# Editing a nanobody against CbpM

The target is the chaperone modulatory protein CbpM from Burkholderiales.

Target sequence: MIATVLKSFPMDDSVLLSLQDIMRGCAQPETWVIELVQAGILEPLPAQAASPSEWRFASQALFTARAAWRLQHDLGVNLEGAALALDLISQLAELRAKLVRAGIEND

Starting nanobody, numbered sequentially: EVQLVESGGGLVQAGGSLRLSCAASGSTLGIRRRGWYRQAPGKQRVVVASILKDGIIEYSNSVKGRFTISRDNAKNTVYLQMNSLKPEDTAVYYCWLRRAFGEEYWGQGTQVTVSS

The two are predicted to dock like this:
């Protein structure tokens, strides 16, 4: 339901977030955002940036970063645990989508 | 594990076109990014184009407007359409894929040679 409200824009019109946008949206310092990238929680553009100041992120990156923060704060997991949890959640969503397409599972 | 197989490389004259393909087999869950790198003789391997899971596409400045990356999720395949080729595009082109935790997978590489 929530996913159907957020439409992707054409590639050329995508709104990209800066490192500072992520910092502000999570109320966290630069070092924390760098750790999210190093842990593989966030995927920056370009793939081969010379410095974090060149990084840009898809708009859903803010949602992912906030989820990582909540896992660290609400559940007390370290960053590596948050990365694992987020990856498993994403993989479950992928599998559910495949099952729905095959007519095995609803919702 | 994931296996990546490139095809479509070869020799072409300047101004010509080539289309590279990269089929992925094995487990493809959790793919976060895939694309193409190239390595010219004596140079570092550099990104050419990539596509994120959500569909956002990146091109290096040297190929923007000439190359197009696309994907066919049903076939687990990524394509690189290379138009208006220049001798400077001569390199080994590698298909590349990244999953969680920094897991990266590379194809064997396919040679693209652009003669003047």
């Amino acid at each position: 339901m929530i996913a159907t409200v957020l439409k992707s824009f054409p590639m050329d019109d995508s709104v990209l977030l800066s490192l500072q946008d992520i910092m502000r949206g999570c109320a966290q310092p630069e070092t924390w955002v760098i750790e999210l990238v190093q842990a593989g929680i966030l995927e920056p553009l370009p793939a081969q940036a010379a410095s974090p100041s060149e990084w840009r992120f898809a708009s859903q990156a803010l949602f992912t970063a906030r989820a990582a923060w909540r896992l660290q704060h609400d559940l007390g997991v370290n960053l590596e645990g948050a990365a694992l949890a987020l990856d498993l959640i994403s993989q479950l969503a992928e599998l559910r989508a495949k099952l729905v397409r095959a007519g095995i599972e609803n919702d | 594990e994931v296996q990546l197989v490139e095809s479509g490389g070869g020799l072409v004259q300047a101004g010509g076109s080539l289309r590279l393909s990269c089929a992925a087999s094995g487990s493809t869950l959790g793919i976060r990014r895939r694309g193409w790198y190239r390595q010219a003789p004596g140079k570092q391997r550099v990104v050419v184009a990539s596509i994120l899971k959500d569909g956002i596409i990146e091109y290096s400045n040297s190929v923007k407007g000439r190359f197009t990356i696309s994907r066919d999720n049903a076939k687990n395949t990524v394509y690189l359409q290379m138009n208006s080729l220049k001798p400077e595009d001569t390199a080994v082109y590698y298909c590349w894929l990244r999953r969680a935790f920094g897991e990266e997978y590379w194809g064997q590489g396919t040679q693209v040679t652009v003669s003047s």

Nothing here is measured in a lab: all structures and outcomes are computed predictions.

## Design 1

Q: What does D54T/E58R in the nanobody's CDR2 do?

A: It is predicted to diminish binding greatly compared with the start. Binder Asp54 only grazes the target, whereas Glu58 rests on target Pro46 and hydrogen-bonds to the Ala47 backbone. The variant has no reliable pose, so its contacts are unknown.

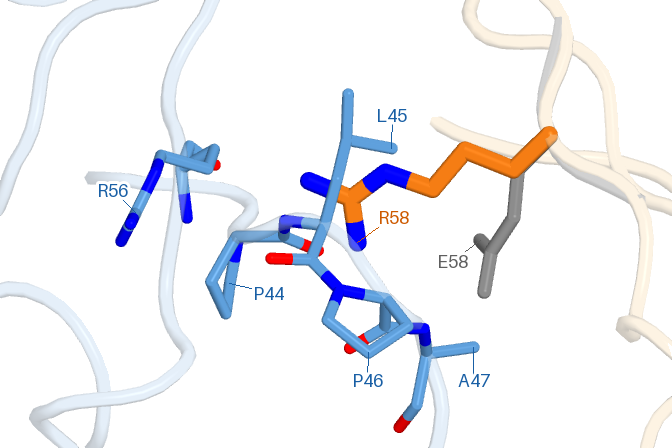
E58R overlaid on the earlier pose near target Pro46 and Ala47, with the old side chain gray, the new one orange and target residues blue. Dashes in these pictures mark polar contacts in a single prediction; the text counts only contacts that most of the models share.

## Design 2

Q: How does K53R/F101G, in CDR2 and CDR3, fare?

A: The pair is computed to be unfavorable. Binder Arg53 keeps the hydrogen bond to target Ser90 but loses lysine's salt bridge to Glu94. Glycine gives up the ring that covers target Ala83, Leu84 and Asp87, and binder Arg32 loses its salt bridge to Asp87. Any of these losses could matter.

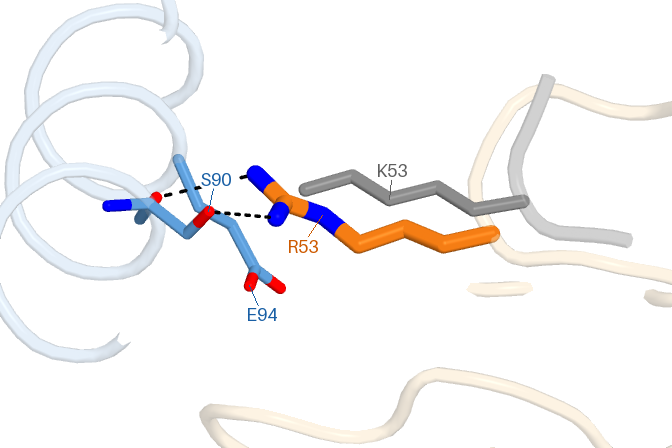
K53R beside target Ser90 and Glu94.

## Design 3

Q: What follows from R33K/D54L, in CDR1 and CDR2?

A: Predicted binding diminishes sharply, leaving the start as the running best. Binder Arg33 pairs with target Glu43 and hydrogen-bonds to the Pro44 backbone, while Asp54 makes little contact. Without a dependable pose for the variant, the cause stays open.

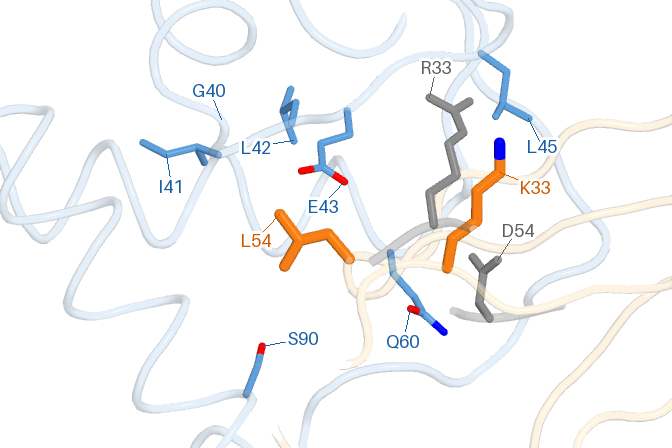
R33K/D54L with target Glu43, Leu45 and Gln60.

## Design 4

Q: What if I56V/E58D shortens two CDR2 side chains?

A: This is computed to be favorable and becomes the running best. Binder Val56 still sits against target Ala58. Binder Asp58 keeps the contacts with target Pro46 and Ala47 and adds Leu45, while framework Val47 now meets Ala47. Shorter side chains may let this face settle closer.

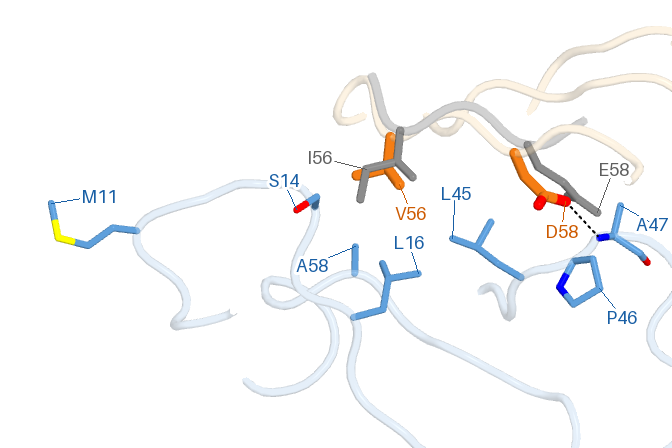
I56V/E58D among target Leu16, Leu45, Pro46, Ala47 and Ala58.

## Design 5

Q: How does L29K/K53N, in CDR1 and CDR2, compare?

A: It is computed to be strongly unfavorable and is dropped. Binder Leu29 lies along target helix residues Gln91, Glu94 and Leu95, and Lys53 bonds to Ser90 and Glu94. Disturbing both holds on this helix may be costly, though no trustworthy pose shows it.

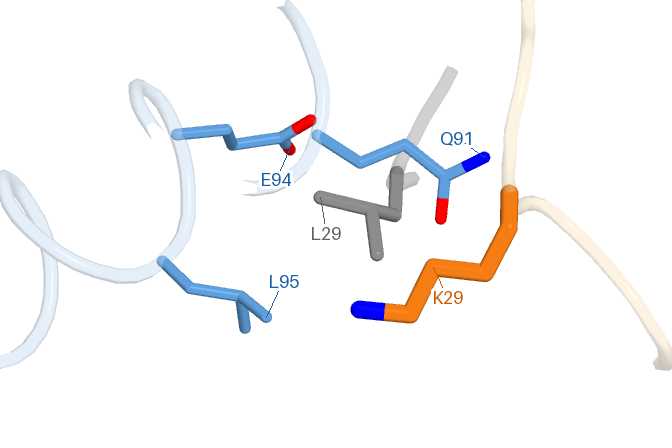
L29K beside target Gln91, Glu94 and Leu95.

## Design 6

Q: What comes of D54E/G102K, in CDR2 and CDR3?

A: The edits are predicted to boost binding, and both join the running best. Binder Glu54 rests against target Ala58 and Gln60, which aspartate only brushes. Where glycine has no lasting contact, binder Lys102 hydrogen-bonds to the target's Val37 backbone and touches Gln38 and Gly40. Added reach at either site may help.

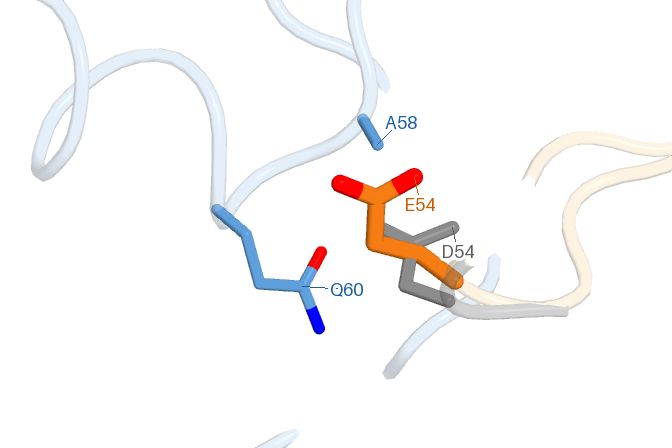
D54E next to target Ala58 and Gln60.

## Design 7

Q: What is the effect of R33M/I57L, in CDR1 and CDR2?

A: The combination is computed to be favorable and is carried forward. Binder Met33 trades arginine's salt bridge and backbone hydrogen bond for packing across target Glu43, Leu45 and Ala47. A flexible, nonpolar chain may suffice because binder Arg98 already pairs with Glu43. Position 57 has no steady contact before or after, but could act indirectly.

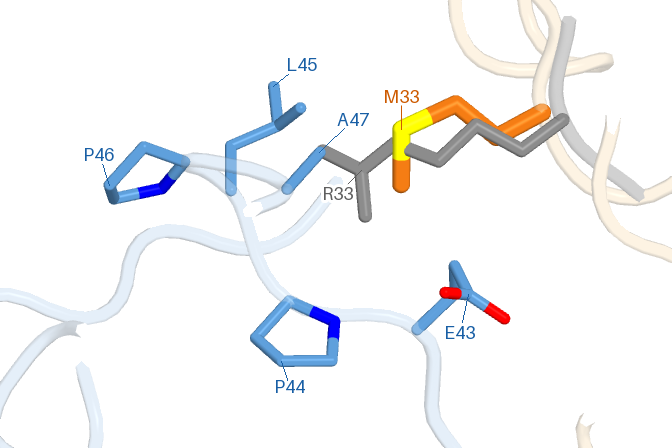
R33M along the target loop from Glu43 to Ala47.

## Design 8

Q: What happens when M33R/K102G restores two starting residues?

A: Predicted binding diminishes, so the running best stands. Binder Arg33 regains its bonds to target Glu43 and Pro44 but leaves Leu45, and Gly102 loses target Val37 and Gln38. The restored salt bridge apparently does not offset these losses.

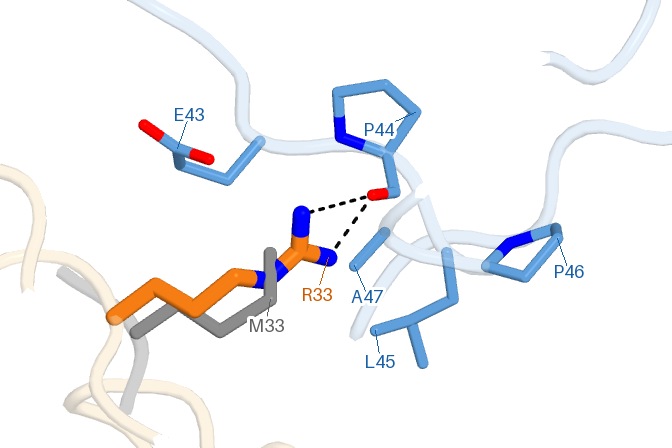
M33R with target Glu43, Pro44 and Leu45.

## Design 9

Q: Does R99S/K102Q in CDR3 make a difference?

A: It is computed to be unfavorable and is not kept. Binder Gln102 preserves the hydrogen bond to target Val37 but loses Gln38, and Ser99 gives up a faint contact with target Gln91. Removing two positive charges may also matter against this acidic target.

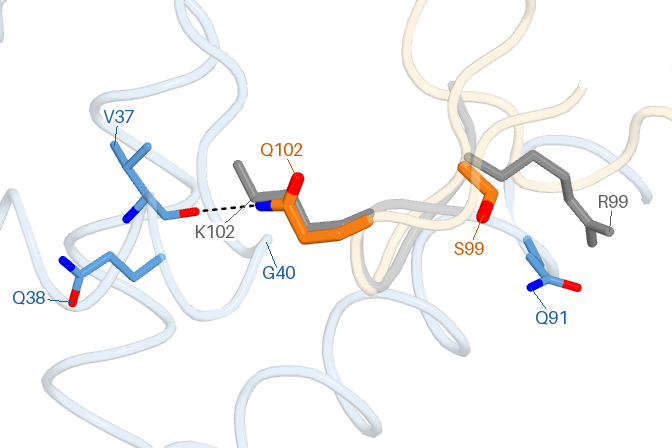
R99S/K102Q with target Val37, Gln38, Gly40 and Gln91.

## Design 10

Q: What about tryptophans in CDR1 and CDR3, through L29W/A100W?

A: They are predicted to diminish binding greatly. Binder Trp29 retains target Gln91 but loses Glu94 and Leu95. Binder Trp100 adds target Ile41 and Leu86, yet the salt bridge from binder Arg32 to Asp87 disappears. The bulky rings may disturb the surrounding fit.

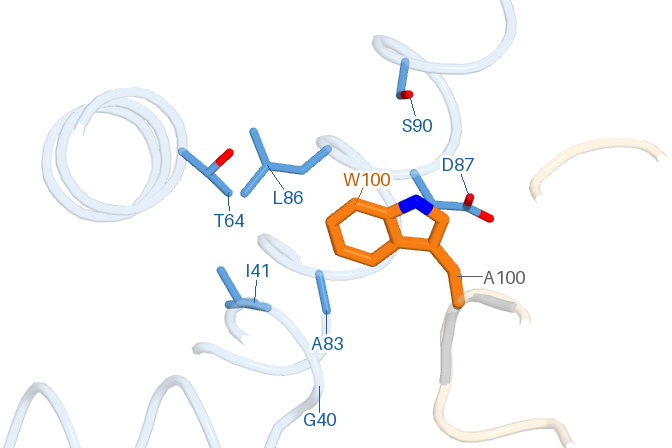
A100W near target Ile41, Leu86 and Asp87.

## Design 11

Q: Where does M33R/D58E, in CDR1 and CDR2, lead?

A: The result is computed to be unfavorable. Binder Arg33 recovers its salt bridge to target Glu43, and Glu58 bonds to the target's Ala47 backbone. However, position 33 leaves target Leu45, and binder Phe101 slips off target Asp87. Packing may count for more here than added polar bonds.

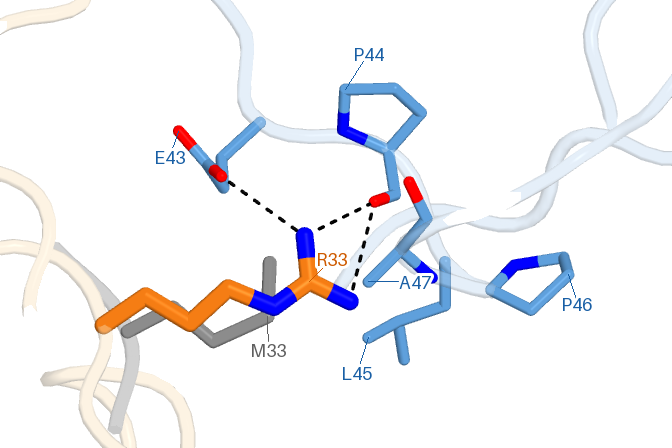
M33R beside target residues Glu43 through Ala47.

## Design 12

Q: How does D58F/F101W, in CDR2 and CDR3, turn out?

A: Predicted binding diminishes steeply. Binder Phe58 touches target Pro46 instead of Leu45, which binder Val56 also loses. Binder Trp101 keeps target Leu84 but not Ala83 or Asp87, suggesting that a larger ring need not cover more surface.

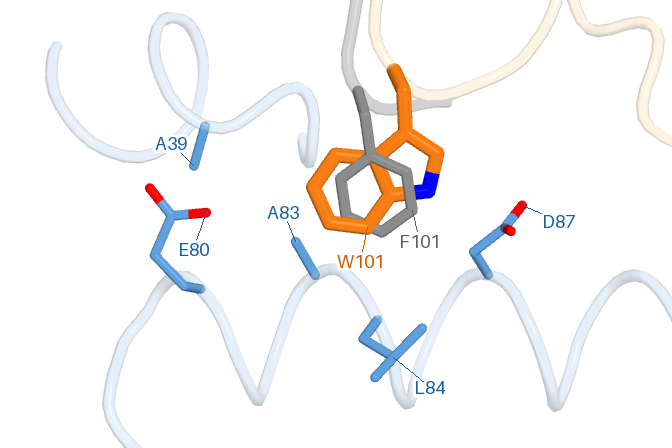
F101W near target Ala83, Leu84 and Asp87.

## Design 13

Q: What does L29F/D58V, in CDR1 and CDR2, bring?

A: The pair is computed to be highly unfavorable. A rigid ring replaces binder Leu29 against the target helix, and a branched, nonpolar side chain replaces Asp58 beside target Leu45. The variant cannot be placed with confidence, so contacts do not explain the result.

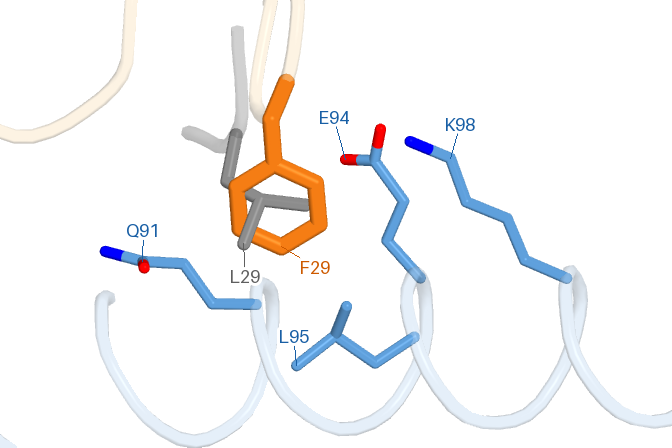
L29F with target Gln91, Glu94, Leu95 and Lys98.

## Design 14

Q: What if G30N/M33N puts two asparagines in CDR1?

A: This is predicted to diminish binding. Binder Asn30 gains hydrogen bonds to target Asp87 and Ser90, but binder Arg32 and Lys53 lose their bonds to those same residues, suggesting competition. Binder Asn33 merely skims target Pro46, giving up methionine's packing.

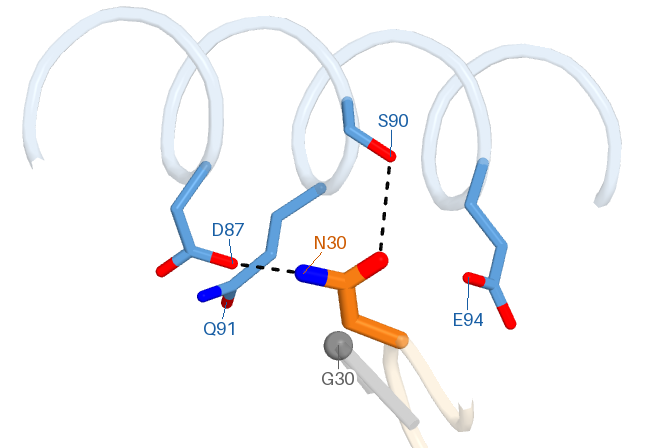
G30N facing target Asp87, Ser90, Gln91 and Glu94.

## Design 15

Q: How does the nanobody respond to V56I/W96Q, in CDR2 and CDR3?

A: The edits are computed to be strongly unfavorable. Binder Val56 nestles among target Leu16, Leu45 and Ala58, and Trp96 lies on target Ala47. No reliable pose emerges for the variant. The start accommodates Ile56, so losing tryptophan is the likelier cause, though it is not tested alone.

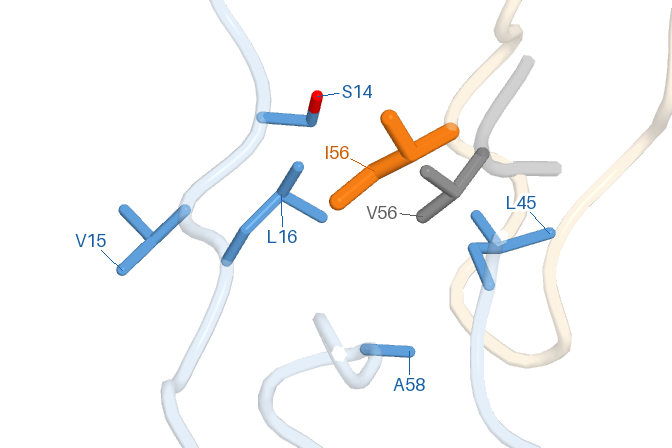
V56I overlaid on the earlier pose, with target Leu16, Leu45 and Ala58.

## Design 16

Q: What results from D58R/R98I, in CDR2 and CDR3?

A: Binding is predicted to diminish greatly. Binder Ile98 cannot form arginine's salt bridge to target Glu43 or its hydrogen bond to the Ala47 backbone. Binder Arg58 makes only glancing contacts, and binder Arg32 and Val56 lose target Asp87 and Leu45, respectively.

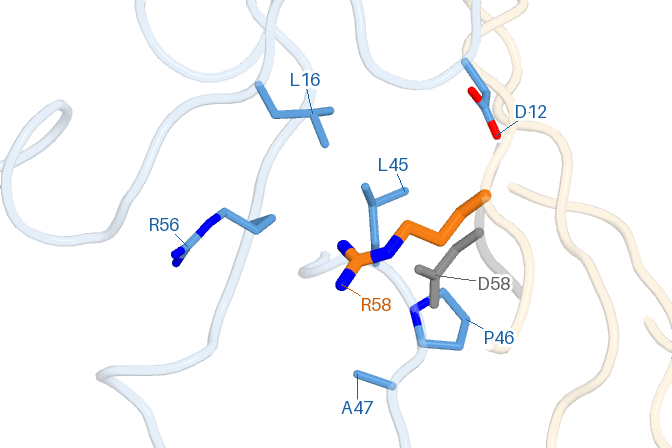
D58R near target Asp12, Leu16 and Leu45.

## The overall best

Design 7 is the overall best, carrying R33M/D54E/I56V/I57L/E58D/G102K. It is computed to be far more favorable than the start, with a confidently predicted interface.

Final sequence: EVQLVESGGGLVQAGGSLRLSCAASGSTLGIRMRGWYRQAPGKQRVVVASILKEGVLDYSNSVKGRFTISRDNAKNTVYLQMNSLKPEDTAVYYCWLRRAFKEEYWGQGTQVTVSS

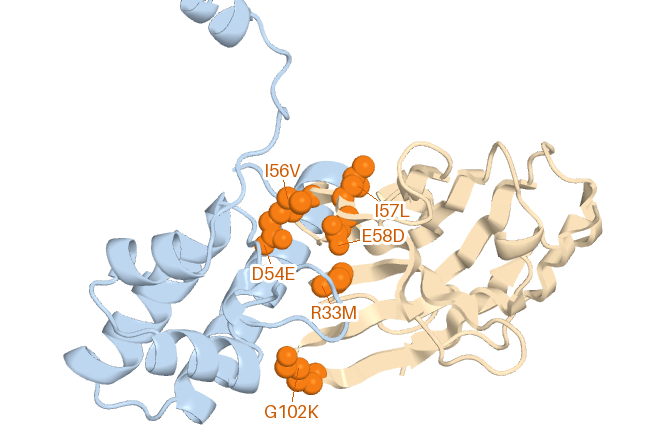
The final complex, with the target pale blue, the binder pale orange and side chains that differ from the start as orange spheres.

## What does CbpM want from a binder?

Along the target helix from Ala83 to Leu95, the predictions favor closely fitted nonpolar side chains: binder Leu29, Ala100 and Phe101. Beside them, binder Gly30 bonds through its backbone to target Glu94, and the basic Arg32 and Lys53 engage target Asp87 and Ser90.

Around the target loop from Glu43 to Gln48, they favor binder Arg98 for charge pairing, Met33, Leu52 and Trp96 for packing, and the short Val56 and Asp58, while framework residues hold target Gln48. At the edges, long polar chains at binder positions 54 and 102 reach additional surface.

The predictions disfavor designs with larger rings at binder positions 29, 100 or 101, arginine or hydrophobic residues at 58, or less positive charge in CDR3. Every design seen to lose the bridge from binder Arg32 to target Asp87 also fares worse. Because edits come in pairs, these preferences for individual positions remain inferences.